The target is D,D-heptose 1,7-bisphosphate phosphatase from Alphaproteobacteria.

Target sequence: MSRLDTAEPEPPSAPRPAEAPTATPRPAAFLDRDGTLNVEVGYAHRPDQISWIDGAVAAIRRLNRAGWWVIVITNQAGVAYGYYDEETVRALHRWMTADLAARGARVDAFYYCPHHATRGLGRYRVACDCRKPGPGLLRQAMADFPVDPARSFILGDKPSDGAAGHALGIAGHLYRGGDLDTLVSRLMAESGA

Starting nanobody, numbered sequentially along the chain: QVQLQESGGGLVQAGGSLRLSCAASGTNISDIIMGWYRQAPGKEREFVATIFVNGRIDYADSVKGRFTISRDNAKNTVYLQMNSLKPEDTAVYYCAVDSDGHGGPEYWGQGTQVTVSS

Predicted complex (target, then binder):
Amino acid sequence: MSRLDTAEPEPPSAPRPAEAPTATPRPAAFLDRDGTLNVEVGYAHRPDQISWIDGAVAAIRRLNRAGWWVIVITNQAGVAYGYYDEETVRALHRWMTADLAARGARVDAFYYCPHHATRGLGRYRVACDCRKPGPGLLRQAMADFPVDPARSFILGDKPSDGAAGHALGIAGHLYRGGDLDTLVSRLMAESGA
Amino acid sequence: QVQLQESGGGLVQAGGSLRLSCAASGTNISDIIMGWYRQAPGKEREFVATIFVNGRIDYADSVKGRFTISRDNAKNTVYLQMNSLKPEDTAVYYCAVDSDGHGGPEYWGQGTQVTVSS
Repeated sequence: MSRLDTAEPEPPSAPRPAEAPTATPRPAAFLDRDGTLNVEVGYAHRPDQISWIDGAVAAIRRLNRAGWWVIVITNQAGVAYGYYDEETVRALHRWMTADLAARGARVDAFYYCPHHATRGLGRYRVACDCRKPGPGLLRQAMADFPVDPARSFILGDKPSDGAAGHALGIAGHLYRGGDLDTLVSRLMAESGA
Repeated sequence: QVQLQESGGGLVQAGGSLRLSCAASGTNISDIIMGWYRQAPGKEREFVATIFVNGRIDYADSVKGRFTISRDNAKNTVYLQMNSLKPEDTAVYYCAVDSDGHGGPEYWGQGTQVTVSS
């Protein structure tokens, strides 16, 4: 039996030609999804539920132009609660990838946790390492991408987002509202990249 | 302290209808997410419908168009109207509360049996 329920989240759904990883690690912006990139509406899982936060697309483009990895790290406990399934999450992430691309922006990967240790249903009731503040999704992303953690940051609207990076040497920052591009520009300057 | 009481289950022929009720106490249903789940013998519990605080409603694909969730805030009660019932809808139906909007279903009722005969 495979470890489907506790396995790492999948990268974007379509196989891509292997991008030659650079030999040189790059800074990464690890971004929360709901409440950071898109407006929080509670268990967003369909494209019609996504509205980009002011400055989110511009922030991603800024990171793209500067050669940063842009990686989404998201808790999707709605899967654990049965509100939607993992394929729904992956389909939404494919749609988000396409919508961002139409706006000139690229997210390099989406990672999600479908678990909840006490309130998950069936195979999703797992005390996992991937649900933030656990670092498991960040660790997987750093295994998949050559990341320089000292020049990187994690940004989310909850303290658990920043906490996920602590053991990995990744600076955590809290988004409290306002134009996301302005905040991301400042964080990039502060990182020394 | 939150308690949920389901009622309205029973035996019905395929194509028929039932209305389930979930009376809540210890909380105000206008402030929380309420949902219906079901569990057939030998299967995992599965999502049926959710009504959110702001009135957004989500359904499982298998029931979309046949089932309607609603609430009556004055009676502190959530309903599941089930039309065009099929034998595969046979299950124990549970209501559940997601009281903090991100922690998931926290409180559950005892369940009510729905049996759909062909």

All structures and binding effects described here are computational predictions, not measurements.

## Round 1

F52→V/D58→E/D98→E gives a large predicted gain and becomes the parent sequence. In CDR2, E58 keeps the salt bridge to target R46 and adds packing against target H45. In CDR3, E98 retains hydrogen bonds to target Y43 and Y83 and now also lies against Y43. Binder position 52 loses its contact with that ring. Glutamate's longer reach plausibly outweighs this loss, but neither glutamate is tested alone.

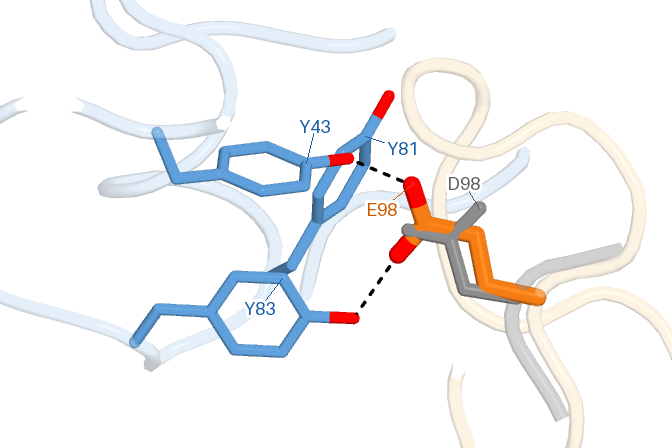
D98→E with target Y43, Y81 and Y83, showing the old side chain in gray, the new in orange and target residues in blue. Each close-up shows one of several predicted models, with close polar atoms joined by dashes; only those that persist from model to model count as bonds in the text.

## Round 2

R56→K/H102→K/G103→S ranks worse and is discarded. In CDR2, lysine trades arginine's hydrogen bonds to the target V41 and G42 backbone for a salt bridge with target D48 and contact with Q49. In CDR3, position 102 loses its backbone hydrogen bonds to target Y43 and Y81, while S103 keeps those to target Y81 and R119. The new salt bridge apparently does not compensate for the losses.

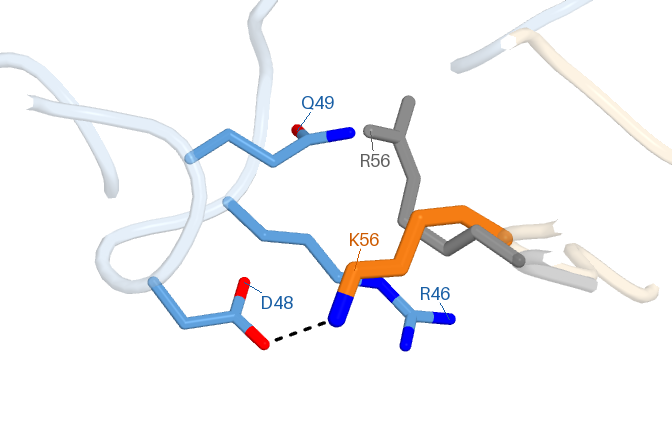
R56→K with target R46, D48 and Q49, the old binder overlaid on the new pose.

## Round 3

G104→S is predicted to weaken binding greatly and is dropped. This CDR3 glycine hydrogen-bonds through its backbone to target Y81. The variant cannot be placed reliably on the target, which suggests the loop needs glycine's small size or flexibility here.

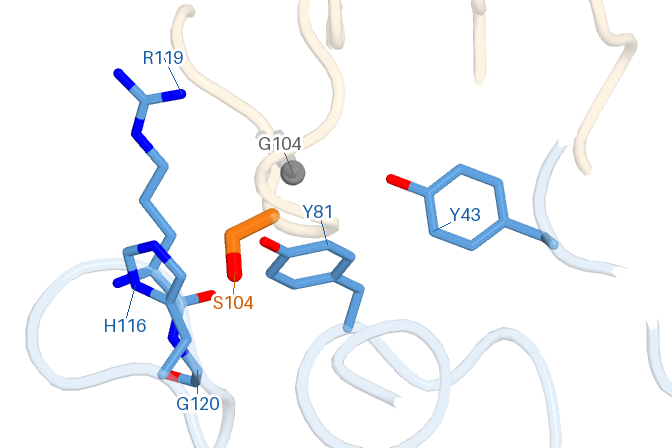
G104→S overlaid on the parent pose, near target Y81, H116 and R119.

## Round 4

E58→D/G101→L/G103→P produces a large predicted loss, so the parent sequence stays. The edits shorten the acid facing target H45 and R46, add bulk near target Y43, and constrain backbone that bonds to target Y81 and R119. Proline also removes a backbone hydrogen-bond donor. No dependable complex emerges to show which edit matters.

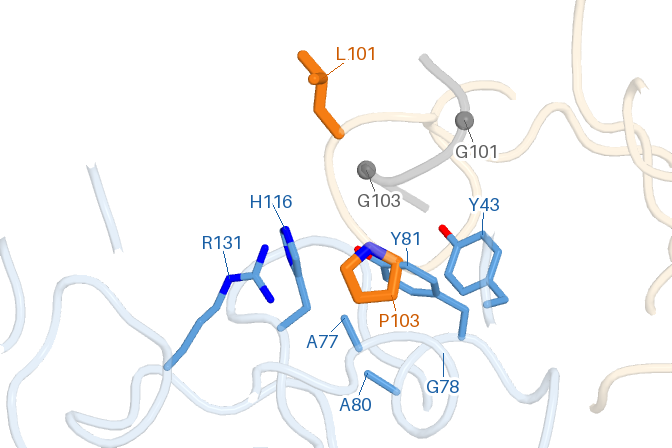
G103→P and G101→L overlaid on the parent pose, near target Y43, Y81 and H116.

## Round 5

With G101→S/G104→D/P105→E, predicted binding is sharply reduced, and the edits are dropped. In the parent's CDR3, G101 grazes target Y43, G104 bonds to target Y81, and P105 rests against that same tyrosine. The variant's placement is uncertain. Given round 3, replacing G104 may be enough to explain the result.

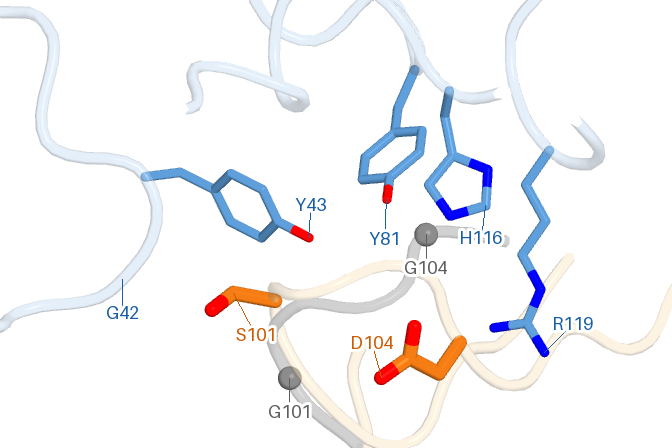
G104→D and G101→S overlaid on the parent pose, near target Y43, Y81 and R119.

## Round 6

G103→L ranks far worse and is not kept. The glycine's backbone bonds to target Y81 and R119, whereas the leucine variant has no trustworthy binding geometry. Serine preserves those bonds in round 2, so leucine's bulk is a likely obstacle.

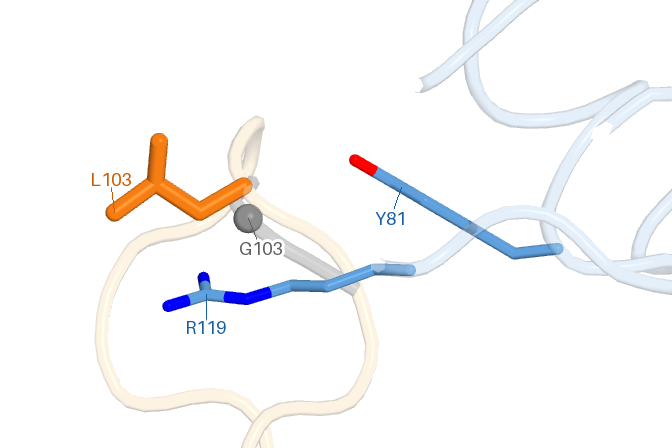
G103→L with target Y81 and R119.

## Round 7

D100→F brings a large predicted loss and is discarded. This CDR3 aspartate only brushes target R119, and the variant's position is unresolved, so direct contacts do not explain the loss. The acid may support the loop's shape or attract the arginine from a distance.

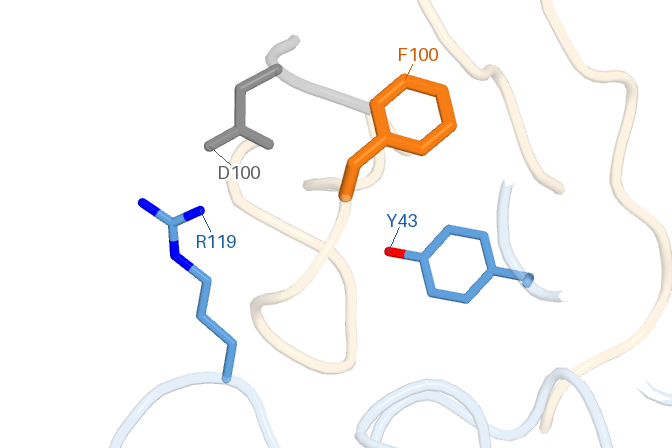
D100→F overlaid on the parent pose, near target Y43 and R119.

## Round 8

V52→F is predicted to strengthen binding greatly and enters the parent sequence. Valine makes no consistent target contact, whereas the restored CDR2 phenylalanine sits against target Y43 and Y83. Its broad ring probably covers tyrosine surface that valine cannot reach. This implies that the gain in round 1 comes from one or both glutamates, despite the valine.

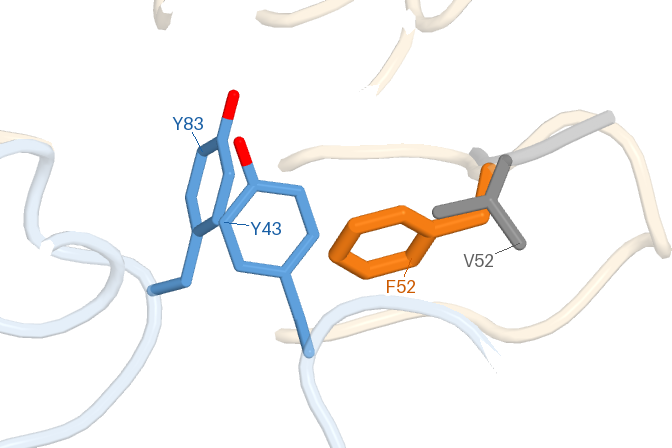
V52→F with target Y43 and Y83.

## Round 9

E106→H ranks far worse than the new parent sequence, which is retained. The CDR3 glutamate lies against target R119 and forms a salt bridge with it. Histidine is mostly uncharged and would probably forfeit that attraction, although the modelled complex is too uncertain to confirm this.

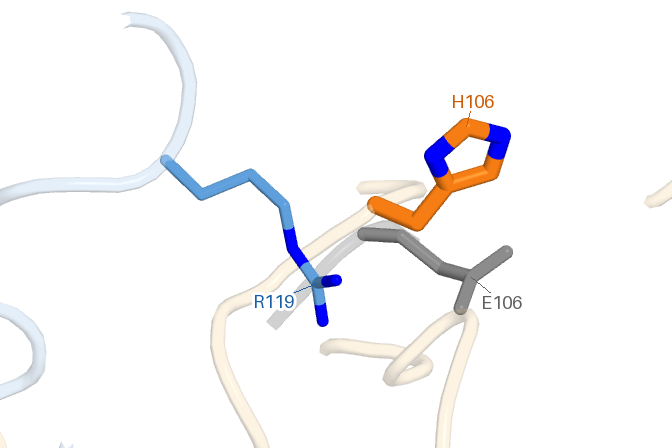
E106→H with target R119.

## Round 10

For E58→R/E98→N/G103→A, predicted binding is greatly reduced, and the parent sequence stands. Arginine puts positive charge where E58 pairs with target R46 and hydrogen-bonds to H45. Asparagine may fall short of target Y43 and Y83, while alanine adds a methyl group near target Y81 and R119. Charge repulsion is plausible, but the variant lacks a reliable pose and the effects cannot be separated.

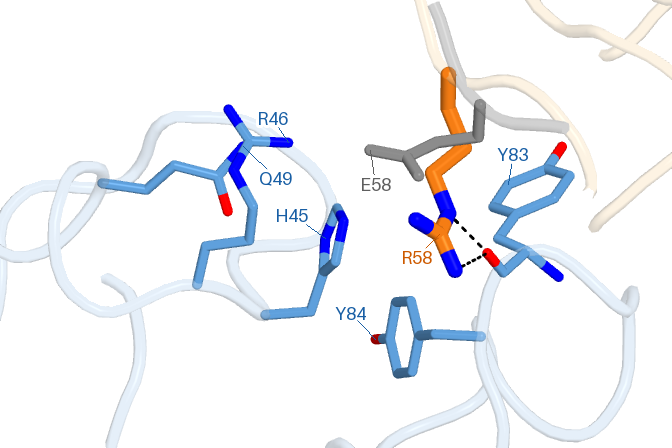
E58→R with target H45, R46, Q49, Y83 and Y84.

## Round 11

H102→F/G103→P/G104→D gives a large predicted loss and is dropped. In the parent, this CDR3 stretch makes backbone hydrogen bonds to target Y43, Y81 and R119. No convincing arrangement is found for the variant. Such bonds depend on loop shape, which replacing both glycines probably alters.

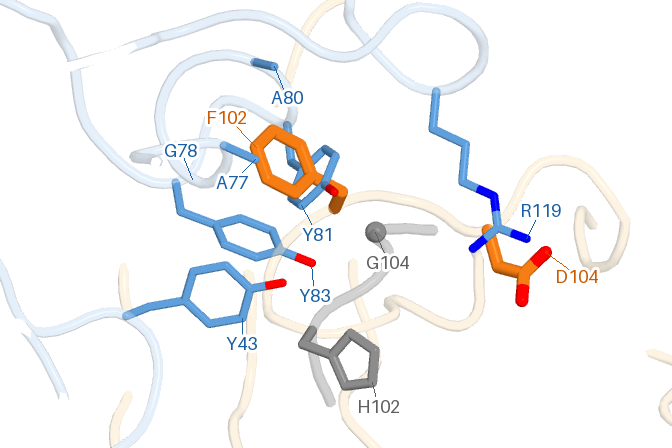
H102→F and G104→D overlaid on the parent pose, near target Y43, Y81 and R119.

## Round 12

F52→L/E58→D/G103→P ranks far worse, leaving the parent sequence unchanged. The edits remove the ring against target Y43 and Y83, shorten the acid paired with target R46, and stiffen CDR3 beside target Y81. The variant cannot be positioned with confidence. Every design carrying P103 shares this result, though proline is never tested alone.

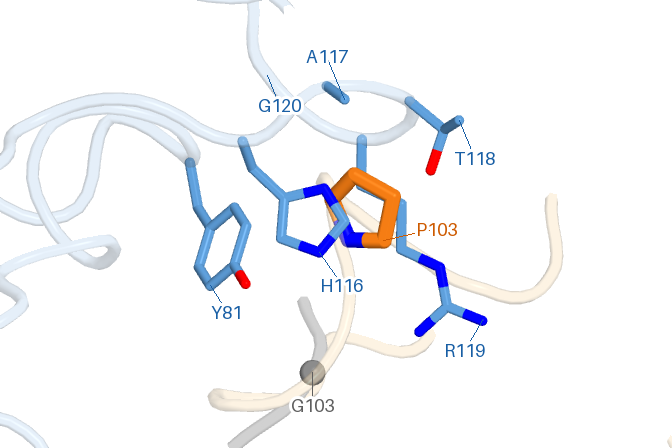
G103→P overlaid on the parent pose, near target Y81, H116 and R119.

## Round 13

R56→L is predicted to weaken binding severely and is not kept. Despite lying near the positive target R46, the binder's arginine hydrogen-bonds to the target backbone at V41, G42 and Y43 and rests against Q49. Leucine's side chain cannot donate such bonds, and the variant has no well-defined pose. Together with round 2, this suggests that arginine's broad hydrogen-bonding group matters.

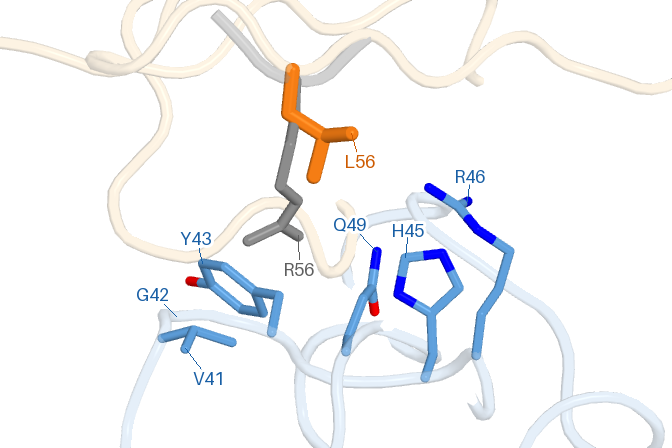
R56→L overlaid on the parent pose, near target V41, G42, Y43 and Q49.

## Round 14

T50→D/F52→L/E98→N results in a large predicted loss and is discarded. All three parent residues contact target Y83, and F52 and E98 also engage target Y43. An added charge, a missing ring and a shorter hydrogen-bonding side chain could each disturb this cluster. The variant's contacts remain undetermined.

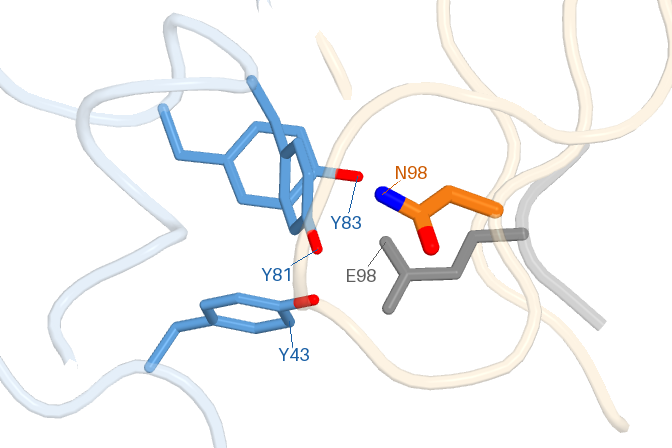
E98→N overlaid on the parent pose, near target Y43, Y81 and Y83.

## Round 15

G101→Y ranks worse and is dropped. The position exchanges a glancing contact with target Y43 for an equally marginal one with target E40. Binder H102 gains packing against target Y43, but binder G104 loses its backbone hydrogen bond to target R119. The tyrosine seems to shift CDR3 while contributing little itself.

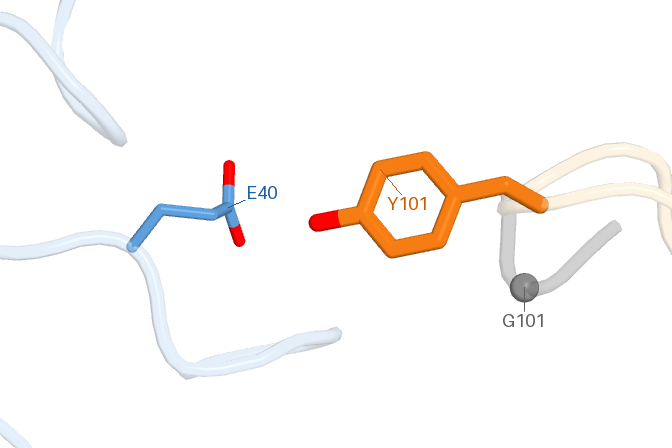
G101→Y with target E40.

## Round 16

With N54→D, predicted binding is improved, and the edit is carried forward. Both residues at this CDR2 position only skim target V41, so the contacts do not explain the gain. A longer-range effect of the added negative charge is possible.

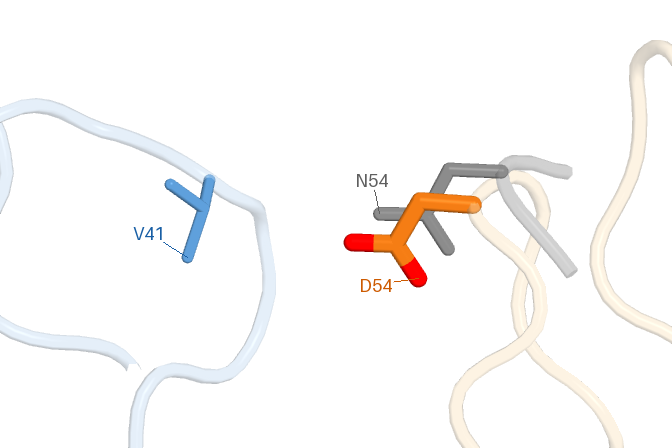
N54→D with target V41.

## What the predictions favor

The best design carries N54→D/D58→E/D98→E, ranks far better than the start and has a confidently predicted interface.

Final sequence: QVQLQESGGGLVQAGGSLRLSCAASGTNISDIIMGWYRQAPGKEREFVATIFVDGRIEYADSVKGRFTISRDNAKNTVYLQMNSLKPEDTAVYYCAVESDGHGGPEYWGQGTQVTVSS

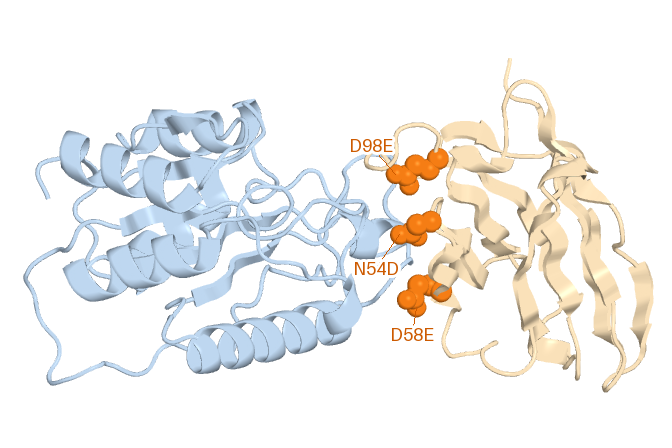
The final complex, with the target pale blue, the binder pale orange and side chains that differ from the start as orange spheres.

The predictions favor a binder built around target Y43, Y81 and Y83. An aromatic ring at binder position 52 and glutamate at 98 engage target Y43 and Y83, supported by packing from binder I33, F47 and T50. Framework Y37 and E44, never edited, bond to the target backbone. Along target residues 41–46, the preferred partners are arginine at 56 for backbone hydrogen bonds and glutamate at 58 for H45 and R46.

In CDR3, the predictions favor glycine at 101, 103 and 104, probably because it lets the loop backbone approach target Y81 and R119. Acids at binder positions 54, 100 and 106 outrank the alternatives tried, although none makes a firm contact in the final model. The changes to avoid are bulk or rigidity at the CDR3 glycines, loss of the ring at 52, replacement of R56 and removal of these acids.